# Fitting an antibody to the helical face of a DUF910 protein

The binder covers a mostly helical surface on its target, a DUF910 family protein from Bacillota. This surface takes in the start of the chain, a short loop further along and the helices on either side of that loop, mixing charged and nonpolar side chains.

Target sequence: MTYFELQQLLKQYHTFIYTGDKCGDLDLIQTEIKELYQLGLIDEKIYRDANITIMQERRIEKLKRTQ

Starting binder, an antibody Fv: VH: EVQLVESGGGLVQPGGSLRLSCAASGFIFSLSTMNWVRQAPGKGLEWVGEIKLKLFGATTHYAESVKGRFTISRDDSKNSLYLQMNSLKTEDTAVYYCARVGLTPDKGKDSGLEDVPWGQGTTVTVSS VL: DIVMTQTPLSLSVTPGQPASISCKSSQSVELFPGLNFLNWVLQKPGQSPQRLIYEASNRDSGVPDRFSGSGSGTDFTLKISRVEAEDVGVYYCMQTLSDDTFGQGTKLEIK

Structure prediction before any mutation:
Amino acid sequence: MTYFELQQLLKQYHTFIYTGDKCGDLDLIQTEIKELYQLGLIDEKIYRDANITIMQERRIEKLKRTQ
Amino acid sequence: EVQLVESGGGLVQPGGSLRLSCAASGFIFSLSTMNWVRQAPGKGLEWVGEIKLKLFGATTHYAESVKGRFTISRDDSKNSLYLQMNSLKTEDTAVYYCARVGLTPDKGKDSGLEDVPWGQGTTVTVSS
Amino acid sequence: DIVMTQTPLSLSVTPGQPASISCKSSQSVELFPGLNFLNWVLQKPGQSPQRLIYEASNRDSGVPDRFSGSGSGTDFTLKISRVEAEDVGVYYCMQTLSDDTFGQGTKLEIK
């Protein structure tokens, strides 16, 4: 799952997250994905892949800030 | 009613090919990760592979035992999952199930999703 | 692949007695603290598999409270506090973190 695909998934549930802070955005996205999963609106495989994408995007942002 | 029905099993010789189908109903198939799982006679469960949503490019992943020989596909317009099996071996003899595993149980009236049971399976026998 | 190892492979239990099944993974199935991609599945005789436990410890709807799951990381346990005749079948642990894998199964029989 790419970050774009994760954003497309959120659009299916009428969610748009953009605050100007990538780390803050990723925290809000993770909260929304957890809620969708707990409500049974996305399956365990989607939940797994979304969390992996969020973790990868945090790592990328961390590297950008240390360079 | 949520239902998964496998079909297309049969007897085939080693080296042959077979295509399995799974008809889905009662849930939003296009928003579901779909899986094939098999069980050899008298043996345990073995995951065969998965196919992701078309929204995610319908990307597939396979168990090492079937890579390069099996292909999973989906047709969301027909609510159907497929398994194309090529270069079949006697070790591929099994009951094949389609499944949407890992869904959280119904959390009330507003969830809109139901638990999807495994299908009843279709039998593939690879024998000379 | 993540290898899942179950012990024991067979149990024979007097009705009303407890049963315990261990599942160990070759790698952690915990993506981050508190999130373990581990399920317990039961296949009753002549039936398709059904999930009992998700995320290591959460019972599926309709699963009796005599079933409990515990553990994290690489070590997981399914316990049945009082075995009943309807509990017979083969129990599998299953990880879903990376390319799903099942344990070998544990056959539960009534003595």
């Amino acid at each position: 799952m790419t970050y774009f695909e994760l954003q497309q998934l959120l659009k299916q549930y009428h969610t748009f997250i953009y605050t100007g802070d990538k780390c803050g955005d990723l925290d809000l996205i993770q909260t929304e994905i957890k809620e969708l999963y707990q409500l049974g609106l996305i399956d365990e495989k989607i939940y797994r892949d979304a969390n992996i994408t969020i973790m990868q995007e945090r790592r990328i942002e961390k590297l950008k800030r240390t360079q | 009613e949520v239902q998964l029905v496998e079909s297309g099993g049969g007897l085939v010789q080693p080296g042959g090919s077979l295509r399995l189908s799974c008809a889905a109903s009662g849930f939003i198939f296009s928003l579901s990760t779909m899986n094939w799982v098999r069980q050899a006679p008298g043996k345990g469960l073995e995951w065969v592979g998965e196919i992701k949503l078309k929204l995610f490019g319908a990307t597939t992943h396979y168990a090492e035992s079937v890579k390069g020989r099996f292909t999973i596909s989906r047709d969301d317009s027909k609510n159907s999952l497929y398994l194309q099996m090529n270069s079949l071996k006697t070790e591929d003899t099994a009951v094949y199930y389609c499944a949407r595993v890992g869904l959280t149980p119904d959390k009330g009236k507003d969830s809109g999703l139901e638990d999807v049971p495994w299908g009843q399976g279709t039998t593939v026998t690879v024998s000379s | 692949d993540i290898v899942m190892t179950q012990t024991p492979l067979s149990l024979s239990v007097t009705p009303g007695q407890p049963a315990s099944i261990s599942c160990k993974s070759s790698q952690s199935v915990e993506l981050f603290p508190g999130l373990n991609f581990l399920n317990w599945v039961l296949q009753k005789p002549g039936q398709s598999p059904q999930r009992l436990i998700y995320e290591a410890s959460n019972r599926d709807s309709g699963v009796p409270d005599r079933f409990s799951g515990s553990g994290s990381g690489t070590d997981f346990t399914l316990k049945i506090s009082r075995v009943e005749a309807e509990d017979v079948g083969v129990y599998y642990c299953m990880q879903t973190l990376s390319d799903d894998t099942f344990g070998q199964g544990t056959k539960l029989e009534i003595k």

Binder residues are marked heavy or light and numbered sequentially along each chain. All structures are predictions, and outcomes are computed from them rather than measured. Each round edits the best design so far, called the template, and is compared with it.

## Round 1: heavy F56R/T104M

Does the antibody bind the target better with heavy F56R/T104M?

Result: No, predicted binding is far worse, and the template stays. Heavy F56 in CDR-H2 rests against target M1, E5, L9 and I46, while heavy T104 in CDR-H3 only grazes target Y37, Q38 and G40. The variant cannot be placed reliably, so its contacts are unknown. Arginine may suit that largely nonpolar patch poorly, but either edit could be responsible.

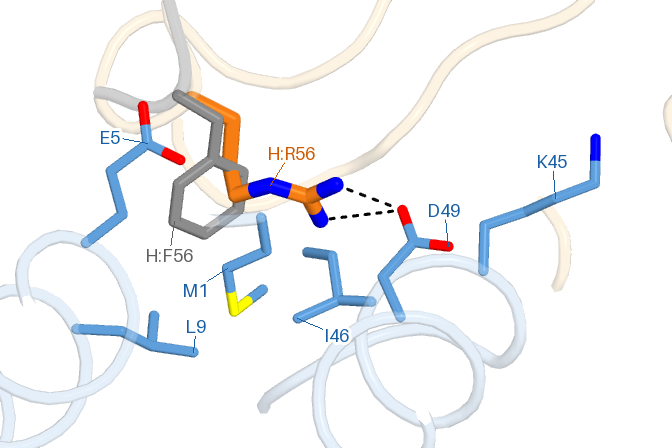
Heavy F56R with target M1, E5, L9 and I46, showing the old side chain in gray, the new one in orange and target residues in blue. In every panel, a dashed line is a polar contact in that particular model; the text goes by what most predictions agree on, which may be fewer bonds.

## Round 2: heavy S32Y and light L31K

Is the variant with heavy S32Y and light L31K a poorer binder than the template?

Result: Yes, it is predicted to be much poorer, and is dropped. Light L31 in CDR-L1 lies against target N51, I52 and M55, whereas heavy S32 in CDR-H1 hardly reaches target D43. No dependable arrangement emerges for the variant. A charge beside isoleucine and methionine is one plausible cost, and the bulk of the new tyrosine is another.

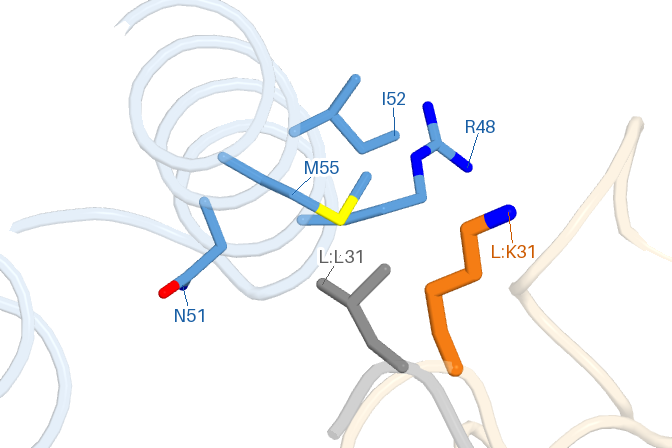
Light L31K with target R48, N51, I52 and M55.

## Round 3: heavy F56Y/L113Y

What happens to binding when the antibody carries heavy F56Y/L113Y?

Result: Predicted binding improves, and this becomes the template. Heavy Y56 keeps target M1 and E5 but loses L9 and I46. In CDR-H3, heavy L113 brushes target G40, while its tyrosine replacement has no lasting contact. Elsewhere, heavy T104 settles against target Q38. These contacts do not clearly explain the gain or assign it to either edit.

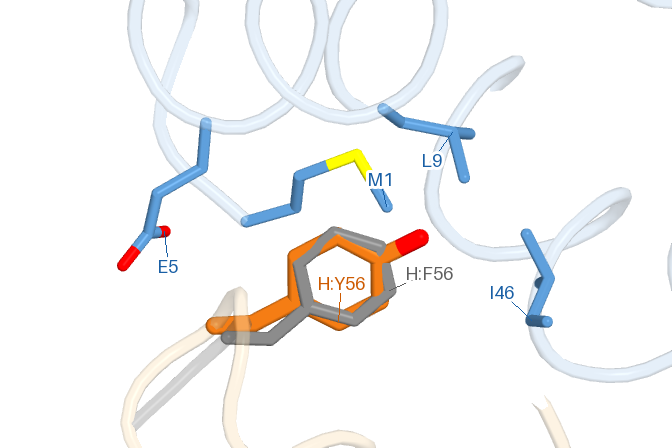
Heavy F56Y with target M1, E5, L9 and I46.

## Round 4: heavy L31T and light E55V

Could heavy L31T with light E55V strengthen binding?

Result: No, the pair is expected to weaken it greatly, and is discarded. In CDR-H1, heavy T31 turns leucine's glancing contacts into a hydrogen bond with target Y13. In CDR-L2, however, light V55 cannot make glutamate's hydrogen bond to target Y37. Heavy E50 also loses its salt bridge to target R48, and heavy V101 loses contact with target D43 and E44. These losses may outweigh the new bond.

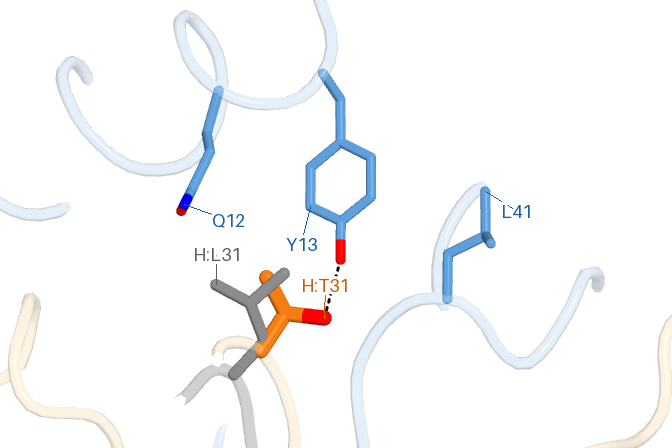
Heavy L31T with target Q12, Y13 and L41.

## Round 5: light N39H/Y54F

Does the antibody bind better with light N39H/Y54F?

Result: No, modelled binding is far worse, so the template stands. Light H39 in CDR-L1 preserves asparagine's hydrogen bond to target E44, while the framework edit, light Y54F, removes a faint contact with target Y37. Despite new contacts elsewhere with target Q38 and M55, heavy V101 no longer rests on target D43, E44 and K45. The larger histidine may disturb the fit around target E44.

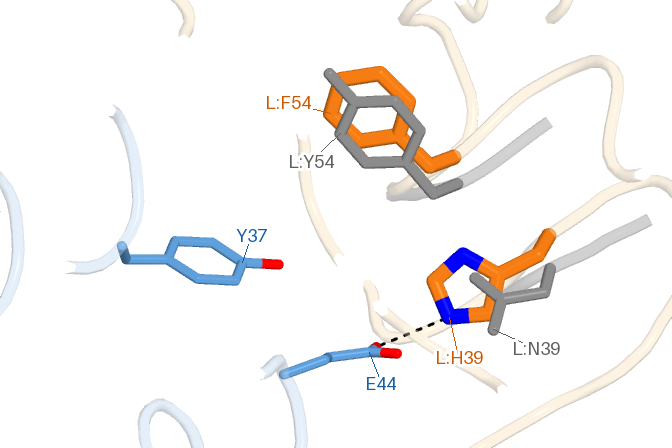
Light N39H/Y54F with target Y37 and E44.

## Round 6: heavy V101Y and light F32S

Do heavy V101Y and light F32S make a poorer binder than the template?

Result: No, the predicted binder is better, and both edits carry forward. Heavy V101 in CDR-H3 touches target D43, E44 and K45. Tyrosine there stays against K45 and forms a backbone-to-backbone hydrogen bond with E44, which heavy G102 gives up. In CDR-L1, light F32S trades contact with target N51 for M55.

The wider interface shifts too. Heavy L31 meets target Q12 and Y13, and heavy R100 bonds to the backbone of target G40, while heavy L103 and T104 lose contacts. The gain may come from this overall resettling, and neither edit can take sole credit.

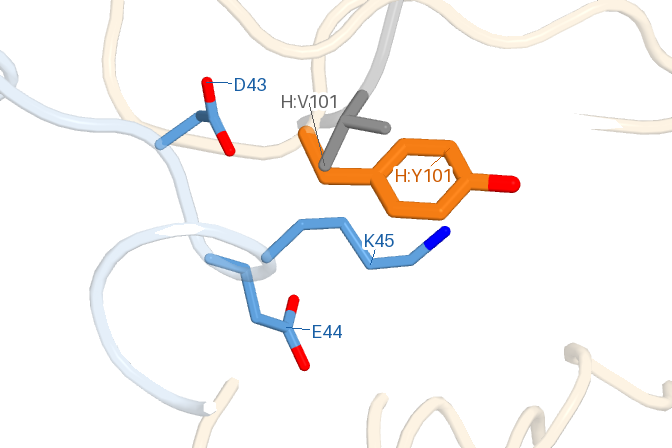
Heavy V101Y with target D43, E44 and K45.

## Round 7: heavy L53V/R100F

How does binding respond to heavy L53V/R100F?

Result: Predicted binding stays about level, and the edits are not kept. Heavy V53 in CDR-H2 scarcely reaches target I46, which the longer leucine contacts. Heavy F100 in CDR-H3 still lies against target D43 but lacks arginine's bond to the G40 backbone. Target Y37 gains contact with heavy L103 and loses a hydrogen bond from light R51. The changes may be minor or may cancel.

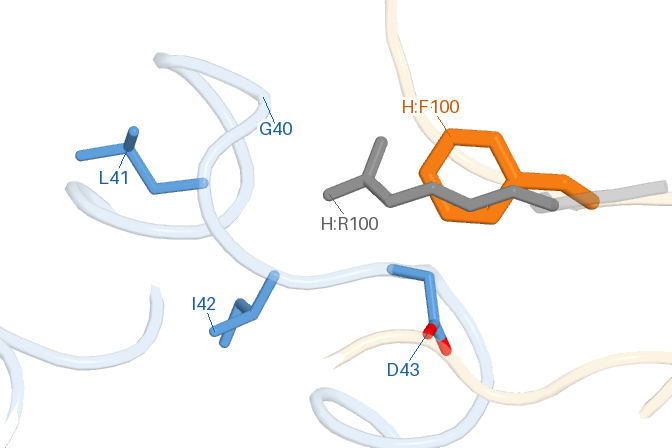
Heavy R100F with target G40, L41, I42 and D43.

## Round 8: heavy Y56F

Could heavy Y56F boost binding to the target?

Result: Yes, computed binding improves, giving a new template. The restored phenylalanine keeps target M1 and E5 and regains L9. This lone edit removes only a hydroxyl, suggesting that the patch prefers a nonpolar ring. It also hints that heavy L113Y drives the gain in round 3, although the surrounding sequence now differs.

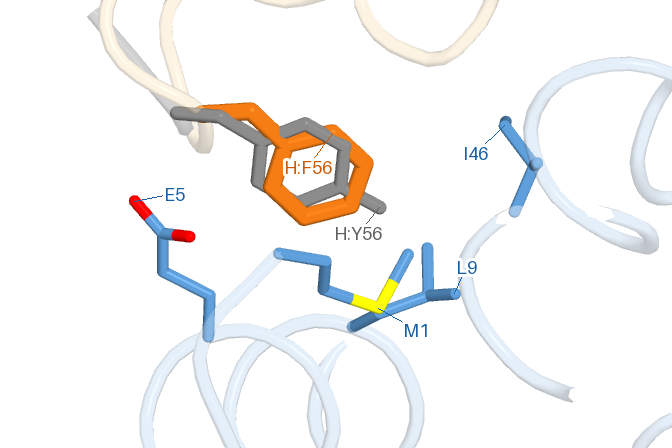
Heavy Y56F with target M1, E5, L9 and I46.

## Round 9: heavy T33Y and light F37Y

Is the target bound better with heavy T33Y and light F37Y?

Result: No, predicted binding is about the same, and the template is unchanged. Heavy Y33 in CDR-H1 keeps the backbone bond to target D43, swaps threonine's side-chain bond to D43 for one to D49, and reaches I46. Light Y37 in CDR-L1 adds a bond to the backbone of target R48 but leaves target Y47. Contacts with target L9 and N51 also lapse elsewhere, perhaps offsetting the additions.

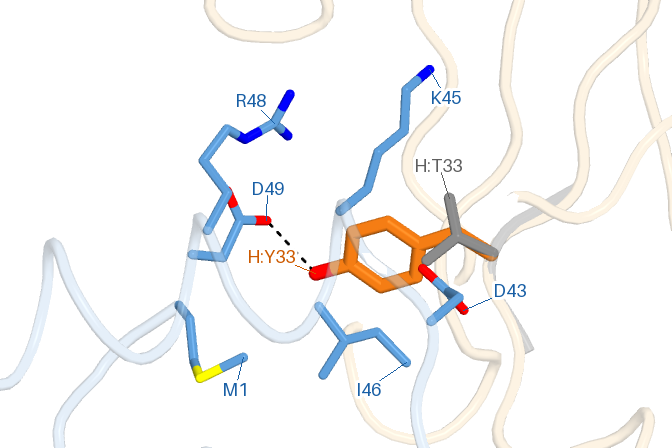
Heavy T33Y with target D43, K45, I46 and D49.

## Round 10: heavy Y101E and light L31G

Is the antibody a poorer binder with heavy Y101E and light L31G?

Result: Yes, far poorer in the prediction, so both edits are dropped. Heavy E101 gains a salt bridge to target K45, but loses the backbone bond to target E44 and puts a negative charge beside that acid. Light G31 has no side chain to replace leucine against target N51, I52 and M55. Repulsion and lost nonpolar contact could both contribute.

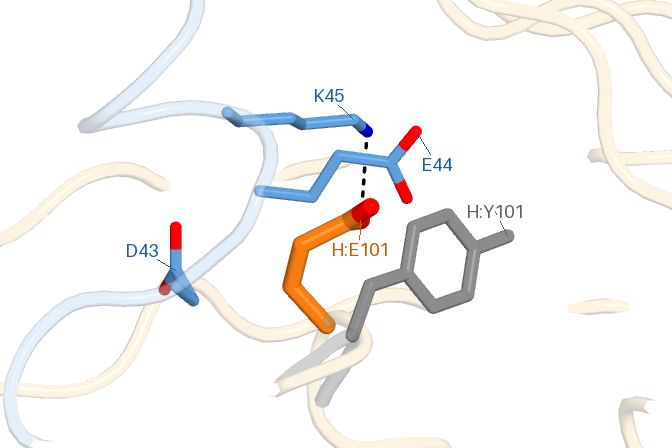
Heavy Y101E with target D43, E44 and K45.

## Round 11: heavy L31Y and light L31D

What happens to binding with heavy L31Y and light L31D?

Result: Modelled binding deteriorates sharply, and the template stays. Heavy Y31 retains contact with target Q12 and Y13 and adds a hydrogen bond to Q12. Light D31 keeps target I52 but loses N51 and M55. Lysine, glycine and aspartate at light 31 all accompany large declines, which suggests that leucine matters there, though each comes with a second edit.

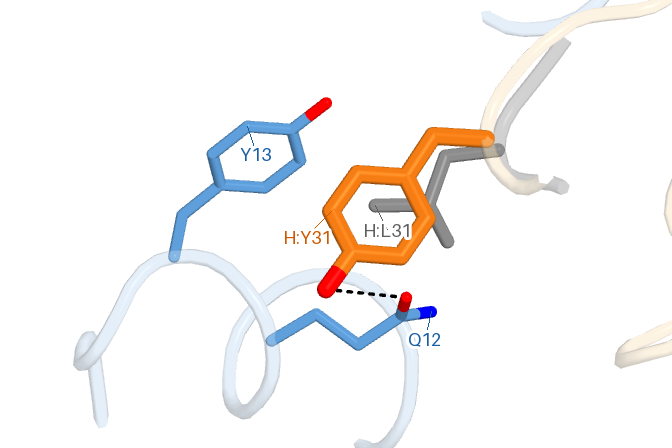
Heavy L31Y with target Q12 and Y13.

## Round 12: heavy N35W/R100Y

Could heavy N35W/R100Y tighten binding?

Result: No, weaker binding is expected, and the variant is set aside. Heavy N35 in CDR-H1 hydrogen-bonds to target K45, and heavy R100 engages target G40 and D43. Neither aromatic replacement holds a stable target contact, and heavy Y101 loses its backbone bond to target E44. Since a ring at heavy 100 appears tolerated in round 7, tryptophan is the likelier cause.

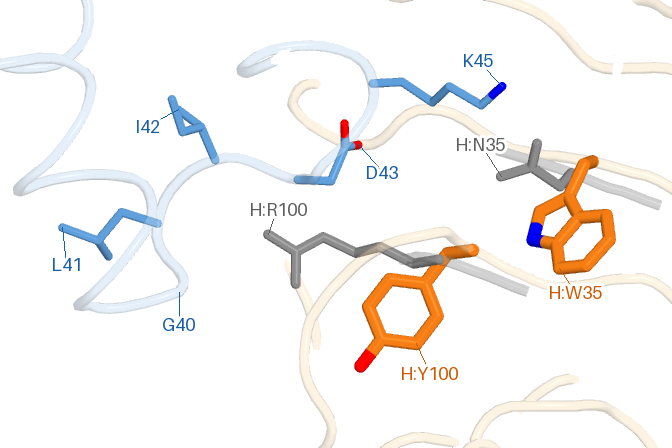
Heavy N35W/R100Y with target G40, D43 and K45.

## Round 13: light T96L/D100R

Does light T96L/D100R make the antibody bind better?

Result: No, predicted binding is worse, and neither CDR-L3 edit is kept. Light L96 still touches target E44 but lacks threonine's hydrogen bonds to E44 and, through the backbone, R48. Light D100R removes a salt bridge to target K45, which also loses its bond from heavy N35. Depriving these charged target residues of polar partners probably explains the decline.

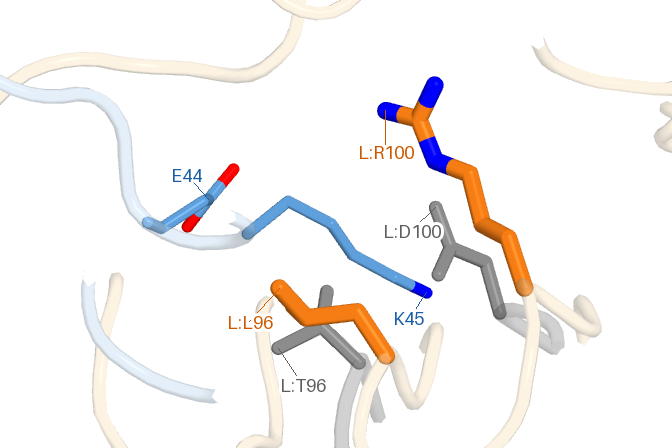
Light T96L/D100R with target E44 and K45.

## Round 14: light L97D/D100L

Is the light L97D/D100L variant a poorer binder than the template?

Result: Yes, it is computed to be far poorer, and is discarded. In CDR-L3, light D97 replaces leucine's simple contact with target R48 by a salt bridge and a backbone hydrogen bond. Light L100 cannot pair with target K45, and the bond from heavy N35 again disappears. An acid facing target R48 seemingly does not make up for the one lost at K45.

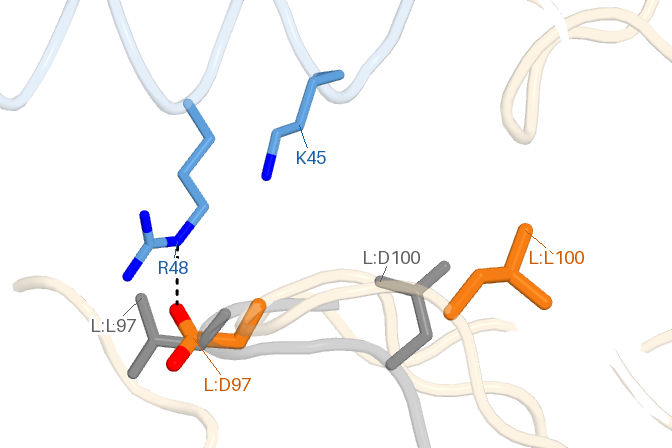
Light L97D/D100L with target K45 and R48.

## Round 15: heavy E50F

What becomes of binding with heavy E50F?

Result: Predicted binding weakens, and the template is retained. Heavy E50 in CDR-H2 forms a salt bridge with target K45, whereas phenylalanine merely leans on it. The links from heavy N35 to target K45 and from heavy K52 to target D49 also go, while CDR-H3 picks up contacts with target Q38 and L39. This isolated edit suggests that the lysine needs an opposing charge here.

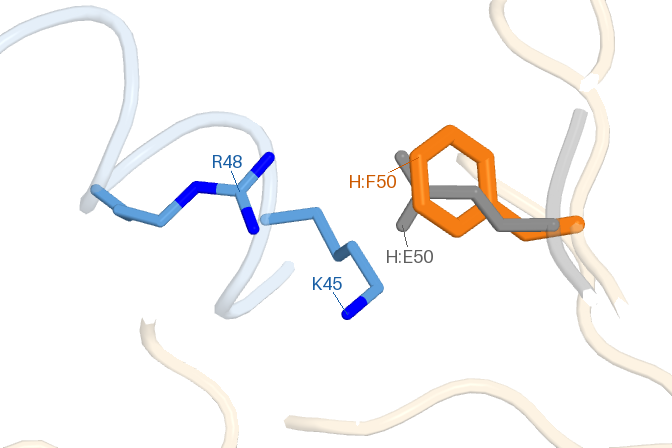
Heavy E50F with target K45 and R48.

## The best design and what the target wants

The best design comes from round 8. It carries heavy V101Y/L113Y and light F32S, and is predicted to bind far better than the start, with a confidently modelled interface.

Final sequence: VH: EVQLVESGGGLVQPGGSLRLSCAASGFIFSLSTMNWVRQAPGKGLEWVGEIKLKLFGATTHYAESVKGRFTISRDDSKNSLYLQMNSLKTEDTAVYYCARYGLTPDKGKDSGYEDVPWGQGTTVTVSS VL: DIVMTQTPLSLSVTPGQPASISCKSSQSVELSPGLNFLNWVLQKPGQSPQRLIYEASNRDSGVPDRFSGSGSGTDFTLKISRVEAEDVGVYYCMQTLSDDTFGQGTKLEIK

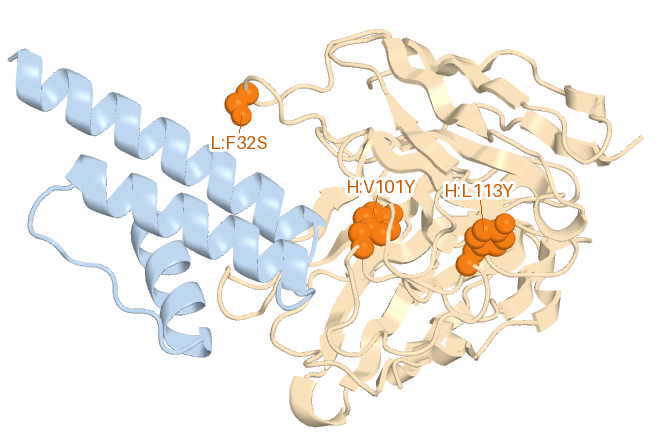
The final complex, with the target in pale blue, the binder in pale orange and side chains that differ from the start as orange spheres.

The predictions favor polar partners around target D43, E44 and K45. Acids at heavy 50 and light 100, with asparagine at heavy 35, surround K45. Light N39 and T96 hydrogen-bond to E44, and heavy T33 to D43.

Beyond this center they favor nonpolar side chains: phenylalanine at heavy 56 against target M1 and L9, and probably leucine at light 31 against target I52 and M55. Tyrosine at heavy 101 and serine at light 32 are favored as a pair, while the apparent benefit of tyrosine at heavy 113 has no direct contact to explain it.

The predictions argue against removing the acids around target K45, crowding its polar neighbors with large rings, or putting charges on the nonpolar patches. A new hydrogen bond or salt bridge is no assurance of better predicted binding when existing contacts are lost along with it.